The binder covers a mostly helical surface on its target, a STAS/SEC14 domain-containing protein from Polyangiaceae. One helix offers a run of hydrophobic side chains, flanked by a second helix and a strand. The binder is a nanobody, and both chains are numbered sequentially, without an antibody scheme. Every structure and outcome here is a prediction, with no laboratory measurement behind it.

Target: MSTSSSFEERFGPHRLRFEAPNQICTVLDGSLSVDEAQGIIDRIYEIGRKHGPLLSMLDVTRYKTSGERVRQVFLRGSTERIPVVAGAIFGASFPIRIAMSMVLTAGAHILPSRFSFPVTFVATEAEARAWLASHRPADSERTGPGELLPTGT

Starting nanobody: QVQLVESGGGSVQAGGSLRLSCAASGNTSGIAGMGWFRQAPGKEREGVAALFPRNGNTYYADSVKGRFTVSLDNAKNTVYLQMNSLKPEDTALYYCAAADISSVGPDDYQEYFKYWGQGTQVTVSA

This is the structural model for those sequences.
Amino acid sequence: MSTSSSFEERFGPHRLRFEAPNQICTVLDGSLSVDEAQGIIDRIYEIGRKHGPLLSMLDVTRYKTSGERVRQVFLRGSTERIPVVAGAIFGASFPIRIAMSMVLTAGAHILPSRFSFPVTFVATEAEARAWLASHRPADSERTGPGELLPTGT
Amino acid sequence: QVQLVESGGGSVQAGGSLRLSCAASGNTSGIAGMGWFRQAPGKEREGVAALFPRNGNTYYADSVKGRFTVSLDNAKNTVYLQMNSLKPEDTALYYCAAADISSVGPDDYQEYFKYWGQGTQVTVSA
């Protein structure tokens, strides 16, 4: 129908790109500030309201841990479901994997409706894209009886 | 409130295998994940492997990837570290540690782990 255009926005040194029809790609570069983290999550909600459930790819190759206040942006506030059906994170060092896993685990415990989607850590962008392709939300034939998506419910 | 007891350490020759166990007791309902750390003499403690059961993810340091496997037996509240193809540089005191679900504030990822065992020695001879 009408062409959905891909676009890219900056939040300080970080970038959020929308790839039509339903994928976002976020590149974190350095540490996040509270305002940057809040801006990114707010923008993801806006994109999801317009384009429906999203596949989220997150590049953390150059990301540095950002402290408690930033992590609380994701763990406090709105209970509205994040409009992501699957997330793939690539480029994470072992410490970054631990830090992000803590936020995801705490989020799933405290705000289960907000954090109700599977997340994986892979080494490369290609692996992330392959994994996300297998989790498209419109695939009603993805499983037979008794098989469930790999989520941390 | 959580106690962790490691076992399974010992001496082996290079190329050998060991399986470490860490039994958790006490109030484990607040545990977000469990991990194995190690410290060789004169070196800083480093993360070796971690498991976060809720999201199904396991993680490994690059130096052990493909050789070590972390796993969990929920019925026994026990996490294991299977160490294969051991090298002399794997010689260290190995600690089991557990991350408290409320510990998302610290900048140093090791501080997320509130509970620590006493350590079990692994010695790998050439």

At the start, all three CDR loops meet the central helix, around target I98, M102 and T105, while the CDR3 backbone hydrogen-bonds to target R71 on the second helix. Each round mutates the parent, meaning the best design so far. Mutations are always in the binder.

Round 1. The F52S+V104W+D107Q variant, modelled in complex with the target, is seemingly a much weaker binder. In the parent, F52 of CDR2 rests on target I98, S101 and M102, V104 of CDR3 on target L75 and M102, and binder D107 only grazes the surface. The variant has no reliable pose, so we can only suspect the lost ring or crowding by tryptophan.

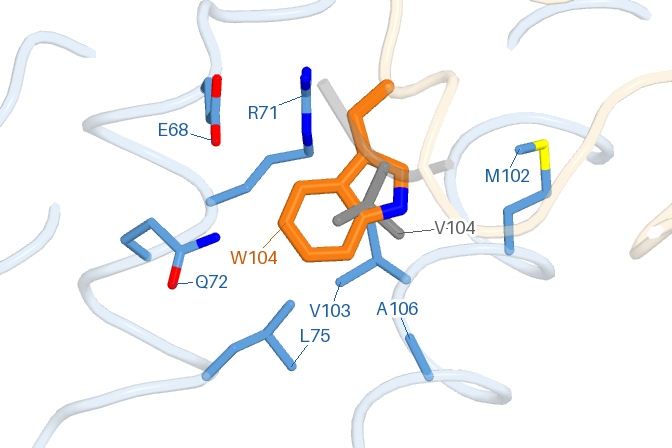
V104W, with the old side chain gray, the new one orange, and target residues including R71, L75 and M102 blue. Each close-up shows one of several predicted models, with close polar atoms joined by dashes; a bond that most other predictions lack is treated as absent in the text.

Round 2. Against the parent, F52W+N57D+Y112N is predicted to give a far poorer binder. Binder F52 and Y112 both cover target I98 and M102, while binder N57 skims the strand. Enlarging one ring and removing the other may spoil that fit, but no dependable pose emerges to show it.

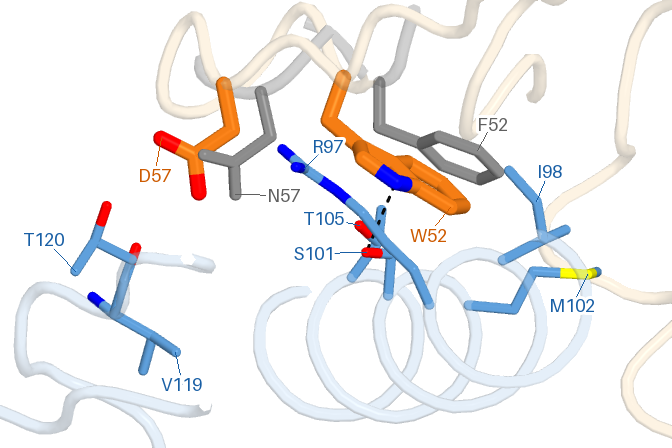
F52W and N57D near target I98, S101, M102 and V119.

Round 3. In this model, A32S+R54Q+I101V appears to leave the nanobody much worse at binding. The three original side chains, one from each CDR, line the helix from target M102 to H109. Their replacements cannot be placed with confidence, and the starting design remains the parent.

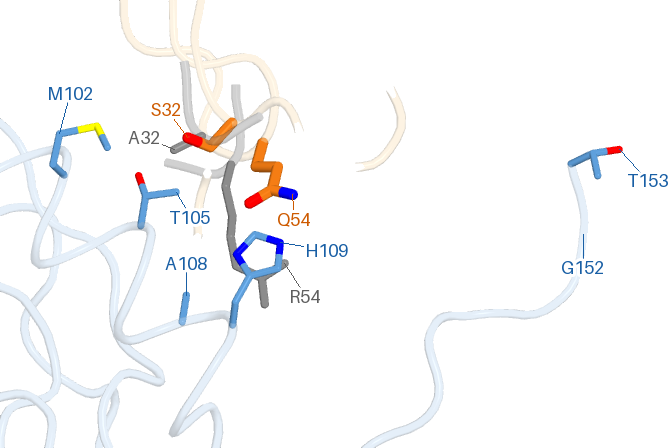
R54Q and A32S beside target M102, T105, A108 and H109.

Round 4. Modelled with the target, Y59D+Y112M is seemingly a stronger binder. In CDR2, D59 gives up tyrosine's contacts with target S101 and F121, stays against F94 and R97, and forms a salt bridge with that arginine. In CDR3, M112 trades target I98 for R71 while keeping A99 and M102. The backbone of binder Y60 also gains a hydrogen bond to target R97. Charge pairing plausibly helps, though neither mutation is tested alone. Both carry forward.

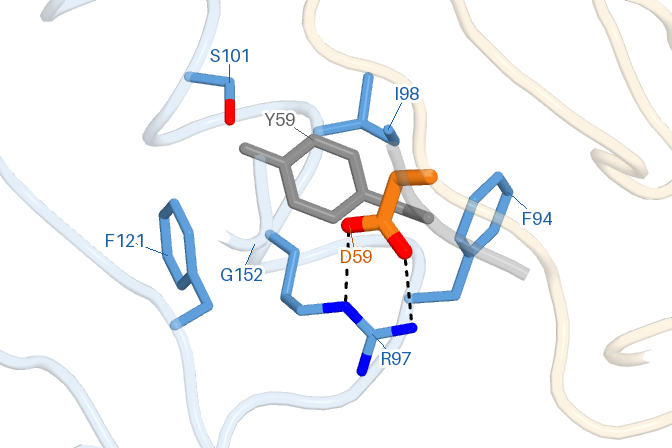
Y59D among target F94, R97, S101 and F121.

Round 5. Compared with this new parent, N57D+Y109F is predicted to bind far more poorly. Binder F109 keeps tyrosine's contacts with target P95 and I98, and position 57 hardly reaches the target before or after. The contacts do not explain so large a drop.

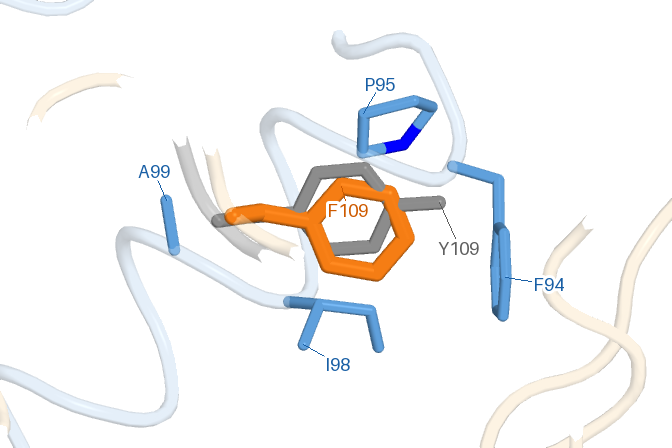
Y109F beside target F94, P95 and I98.

Round 6. D59W+P106D appears, in the model, to make binding much worse. Tryptophan cannot keep the salt bridge to target R97, and aspartate replaces a rigid CDR3 proline whose backbone bonds to target R71. Either could matter, but the new pose is too uncertain to read.

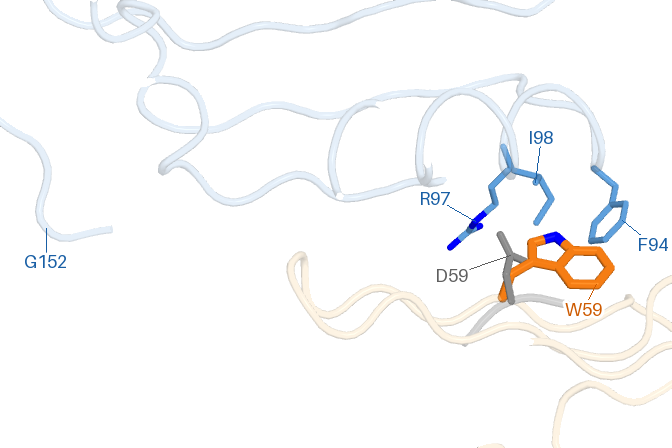
D59W near target F94, R97 and I98.

Round 7. The modelled A50L+D59S variant is seemingly a weaker binder. In CDR2, L50 touches target I98 as alanine does. Binder S59 stays against target F94 and R97 without the salt bridge, and binder Y60 and F113 lose their links to target R97 and I98, respectively. A looser hold on the arginine may contribute.

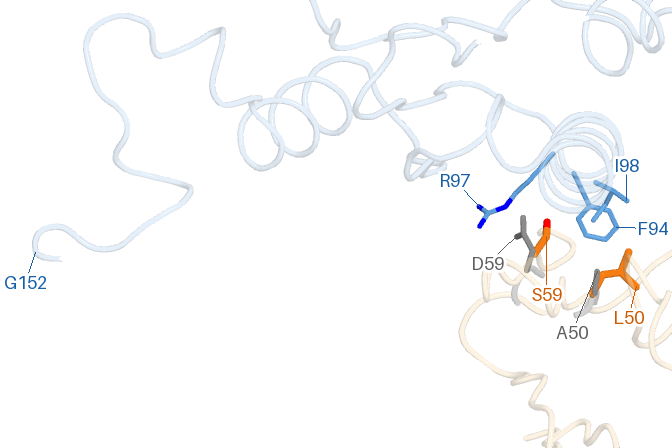
D59S and A50L with target F94, R97 and I98.

Round 8. Against the parent, A99L+G105N is predicted to yield a far poorer binder. Binder L99 still meets target M102, and binder N105 still bonds to target R71 but loses glycine's backbone hydrogen bond with target E68. Nearby, binder V104 lets go of target R71 and M102, and binder D107 of target G67. Perhaps this part of CDR3 needs the backbone freedom of glycine.

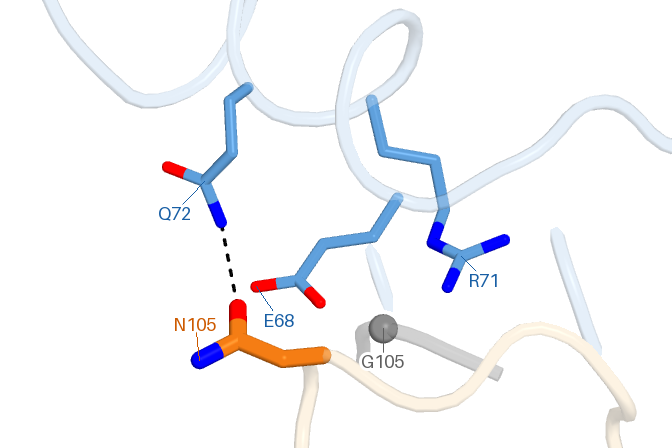
G105N beside target E68, R71 and Q72.

Round 9. In this model, V104I+Y109A appears to leave the nanobody worse at binding. Binder I104 keeps its backbone bond to target R71 but shifts from M102 and A106 to L75. Binder A109 still reaches target P95 and I98, though a methyl group probably covers them less well than a ring.

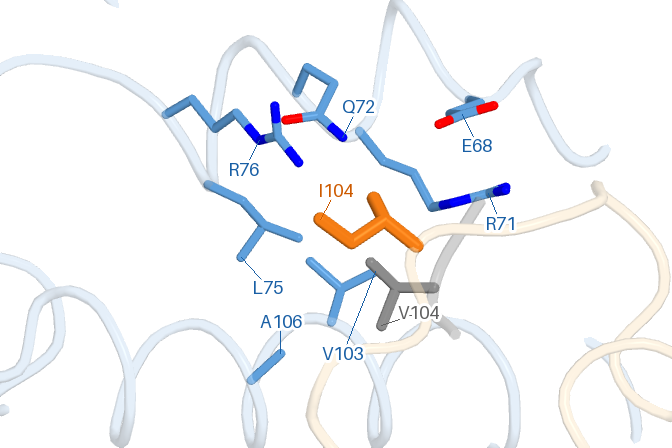
V104I among target R71, L75, V103 and A106.

Round 10. In the modelled complex, A50I+D107N+F113M is seemingly no different as a binder. Binder I50 extends from target I98 to F94 and M102, while binder F52 and M113 draw back from I98. Binder N107 exchanges a hydrogen bond with target G67 for one with T65. Gains and losses may cancel, and the round 4 design stays the parent.

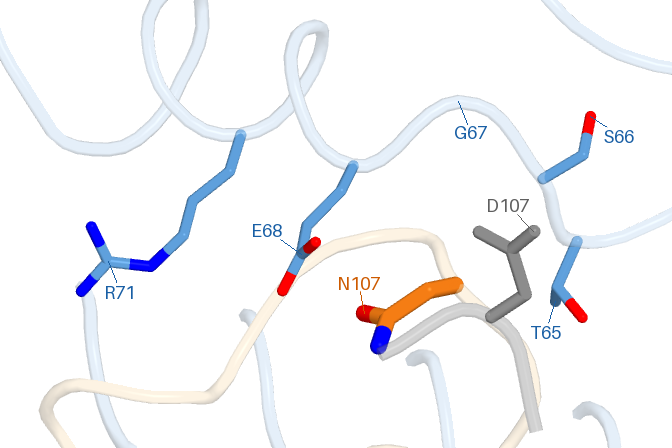
D107N near target T65, G67 and R71.

Round 11. Relative to the parent, D59H+S103E is predicted to make a better binder. Binder H59 gives up the salt bridge but stays on target F94 and R97, regains F121 and hydrogen-bonds to S101. A compact, polar ring may suit this mix of aromatic and polar neighbours. In CDR3, E103 merely brushes target M102, where serine makes no lasting contact, yet binder D107 gains a salt bridge to target R71, so an indirect effect is possible. Both mutations carry forward.

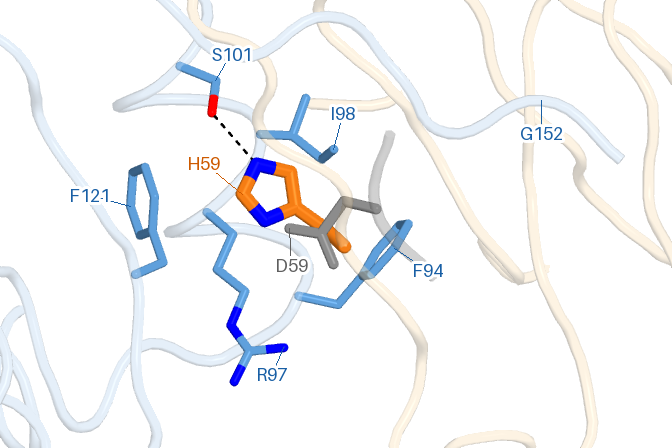
D59H among target F94, R97, S101 and F121.

Round 12. G33A+N57F+M112Y appears in this model to improve binding. Where asparagine touches target F121, binder F57 spreads over target S101, L104, V119 and F121, a largely nonpolar patch between helix and strand that should suit a phenyl ring. The restored Y112 recovers target I98, while A33 in CDR1 makes no stable contact. Their contributions cannot be separated, and all three enter the parent.

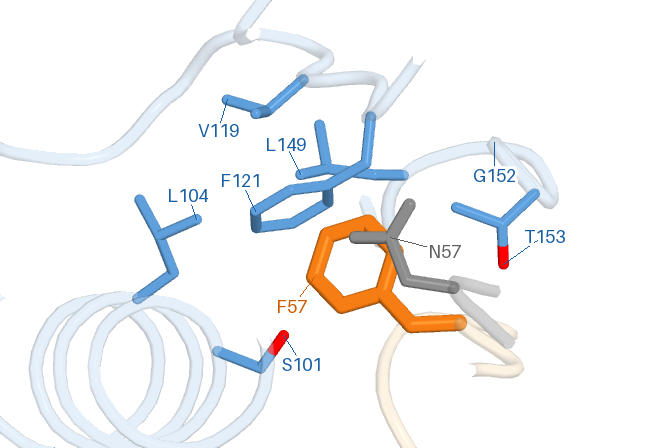
N57F with target S101, L104, V119 and F121.

Round 13. The N55A+I101Y variant, modelled on the target, seemingly binds about as well as the parent. Binder A55 loses asparagine's hydrogen bond to target T105, while binder Y101 adds target A106 to its contacts with T105 and H109. Binder E103 also gains a salt bridge to target R76. These changes may offset one another, and the parent is kept.

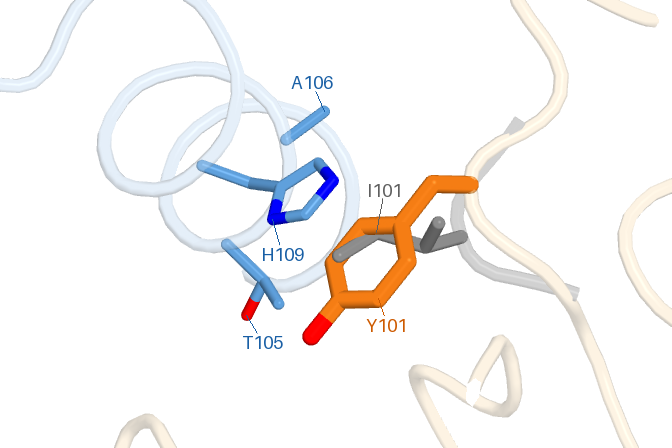
I101Y beside target T105, A106 and H109.

Round 14. Against the parent, A32E+Y109R is predicted to give a poorer binder. Binder E32 leaves target M102 for T105, and binder R109 abandons target F94, P95 and I98, only grazing R71. Charged side chains are probably poor substitutes at these hydrophobic contacts.

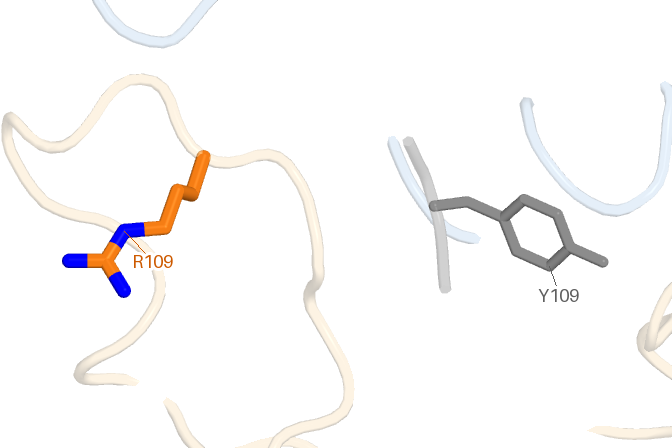
Y109R, with the old binder overlaid on the new pose and no target residue near enough to draw.

Round 15. In this model, A32G+F113P appears to leave the nanobody far worse at binding. Binder G32 loses target M102, and binder P113 loses target I98. The pose shifts, breaking hydrogen bonds from binder R54 to target H109 and from binder V104 to target R71. Both mutations remove hydrophobic surface and may also reshape their loops.

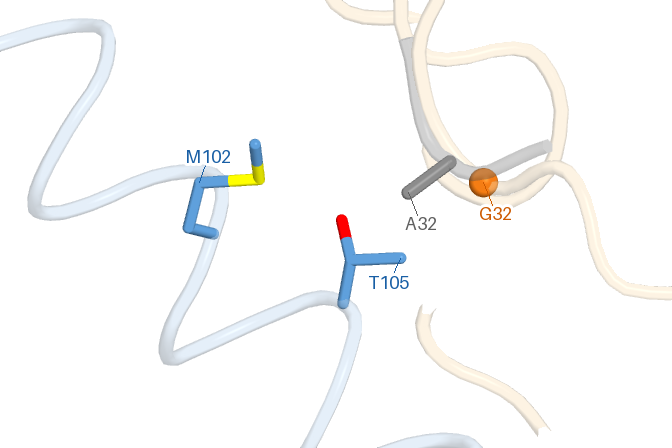
A32G near target M102 and T105.

The best design is therefore that of round 12, which differs from the start by G33A+N57F+Y59H+S103E. It is predicted to bind far better than the starting nanobody, with a confidently modelled interface.

Final nanobody: QVQLVESGGGSVQAGGSLRLSCAASGNTSGIAAMGWFRQAPGKEREGVAALFPRNGFTHYADSVKGRFTVSLDNAKNTVYLQMNSLKPEDTALYYCAAADISEVGPDDYQEYFKYWGQGTQVTVSA

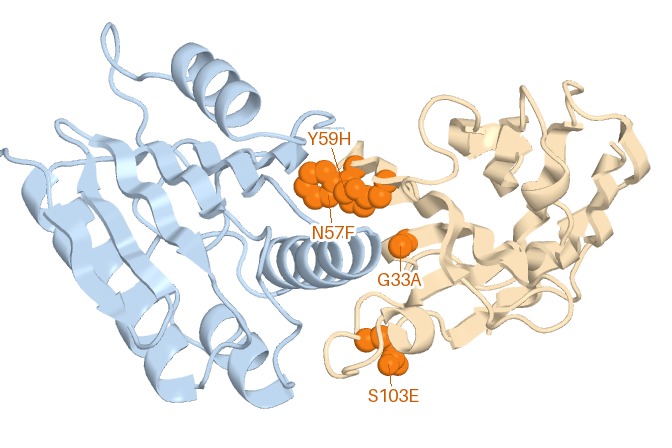
The whole final complex, with the target pale blue, the binder pale orange and the side chains changed from the start as orange spheres.

What does this target want? Since mutations come in groups, these lessons are inferences. The predictions favor hydrophobic cover for the central helix: aromatic binder residues F52, Y109, Y112 and F113 around target I98, and the small A32 and A99 of the binder against target M102. Methionine also appears tolerable at 112 and 113. In CDR2, they favor phenylalanine at 57, reaching toward the strand, and a side chain at 59 that both packs and makes polar bonds, as histidine does with target R97 and S101. In CDR3, they favor keeping V104, G105 and P106, whose backbone holds target R71, with binder D107 supplying the opposite charge.

The predictions disfavor designs that replace binder F52, put aspartate at 57, place charges at 32 and 109, or disturb the loop from 104 to 106. Additional contacts bring no assured gain in predicted binding, especially when existing ones are given up to make them.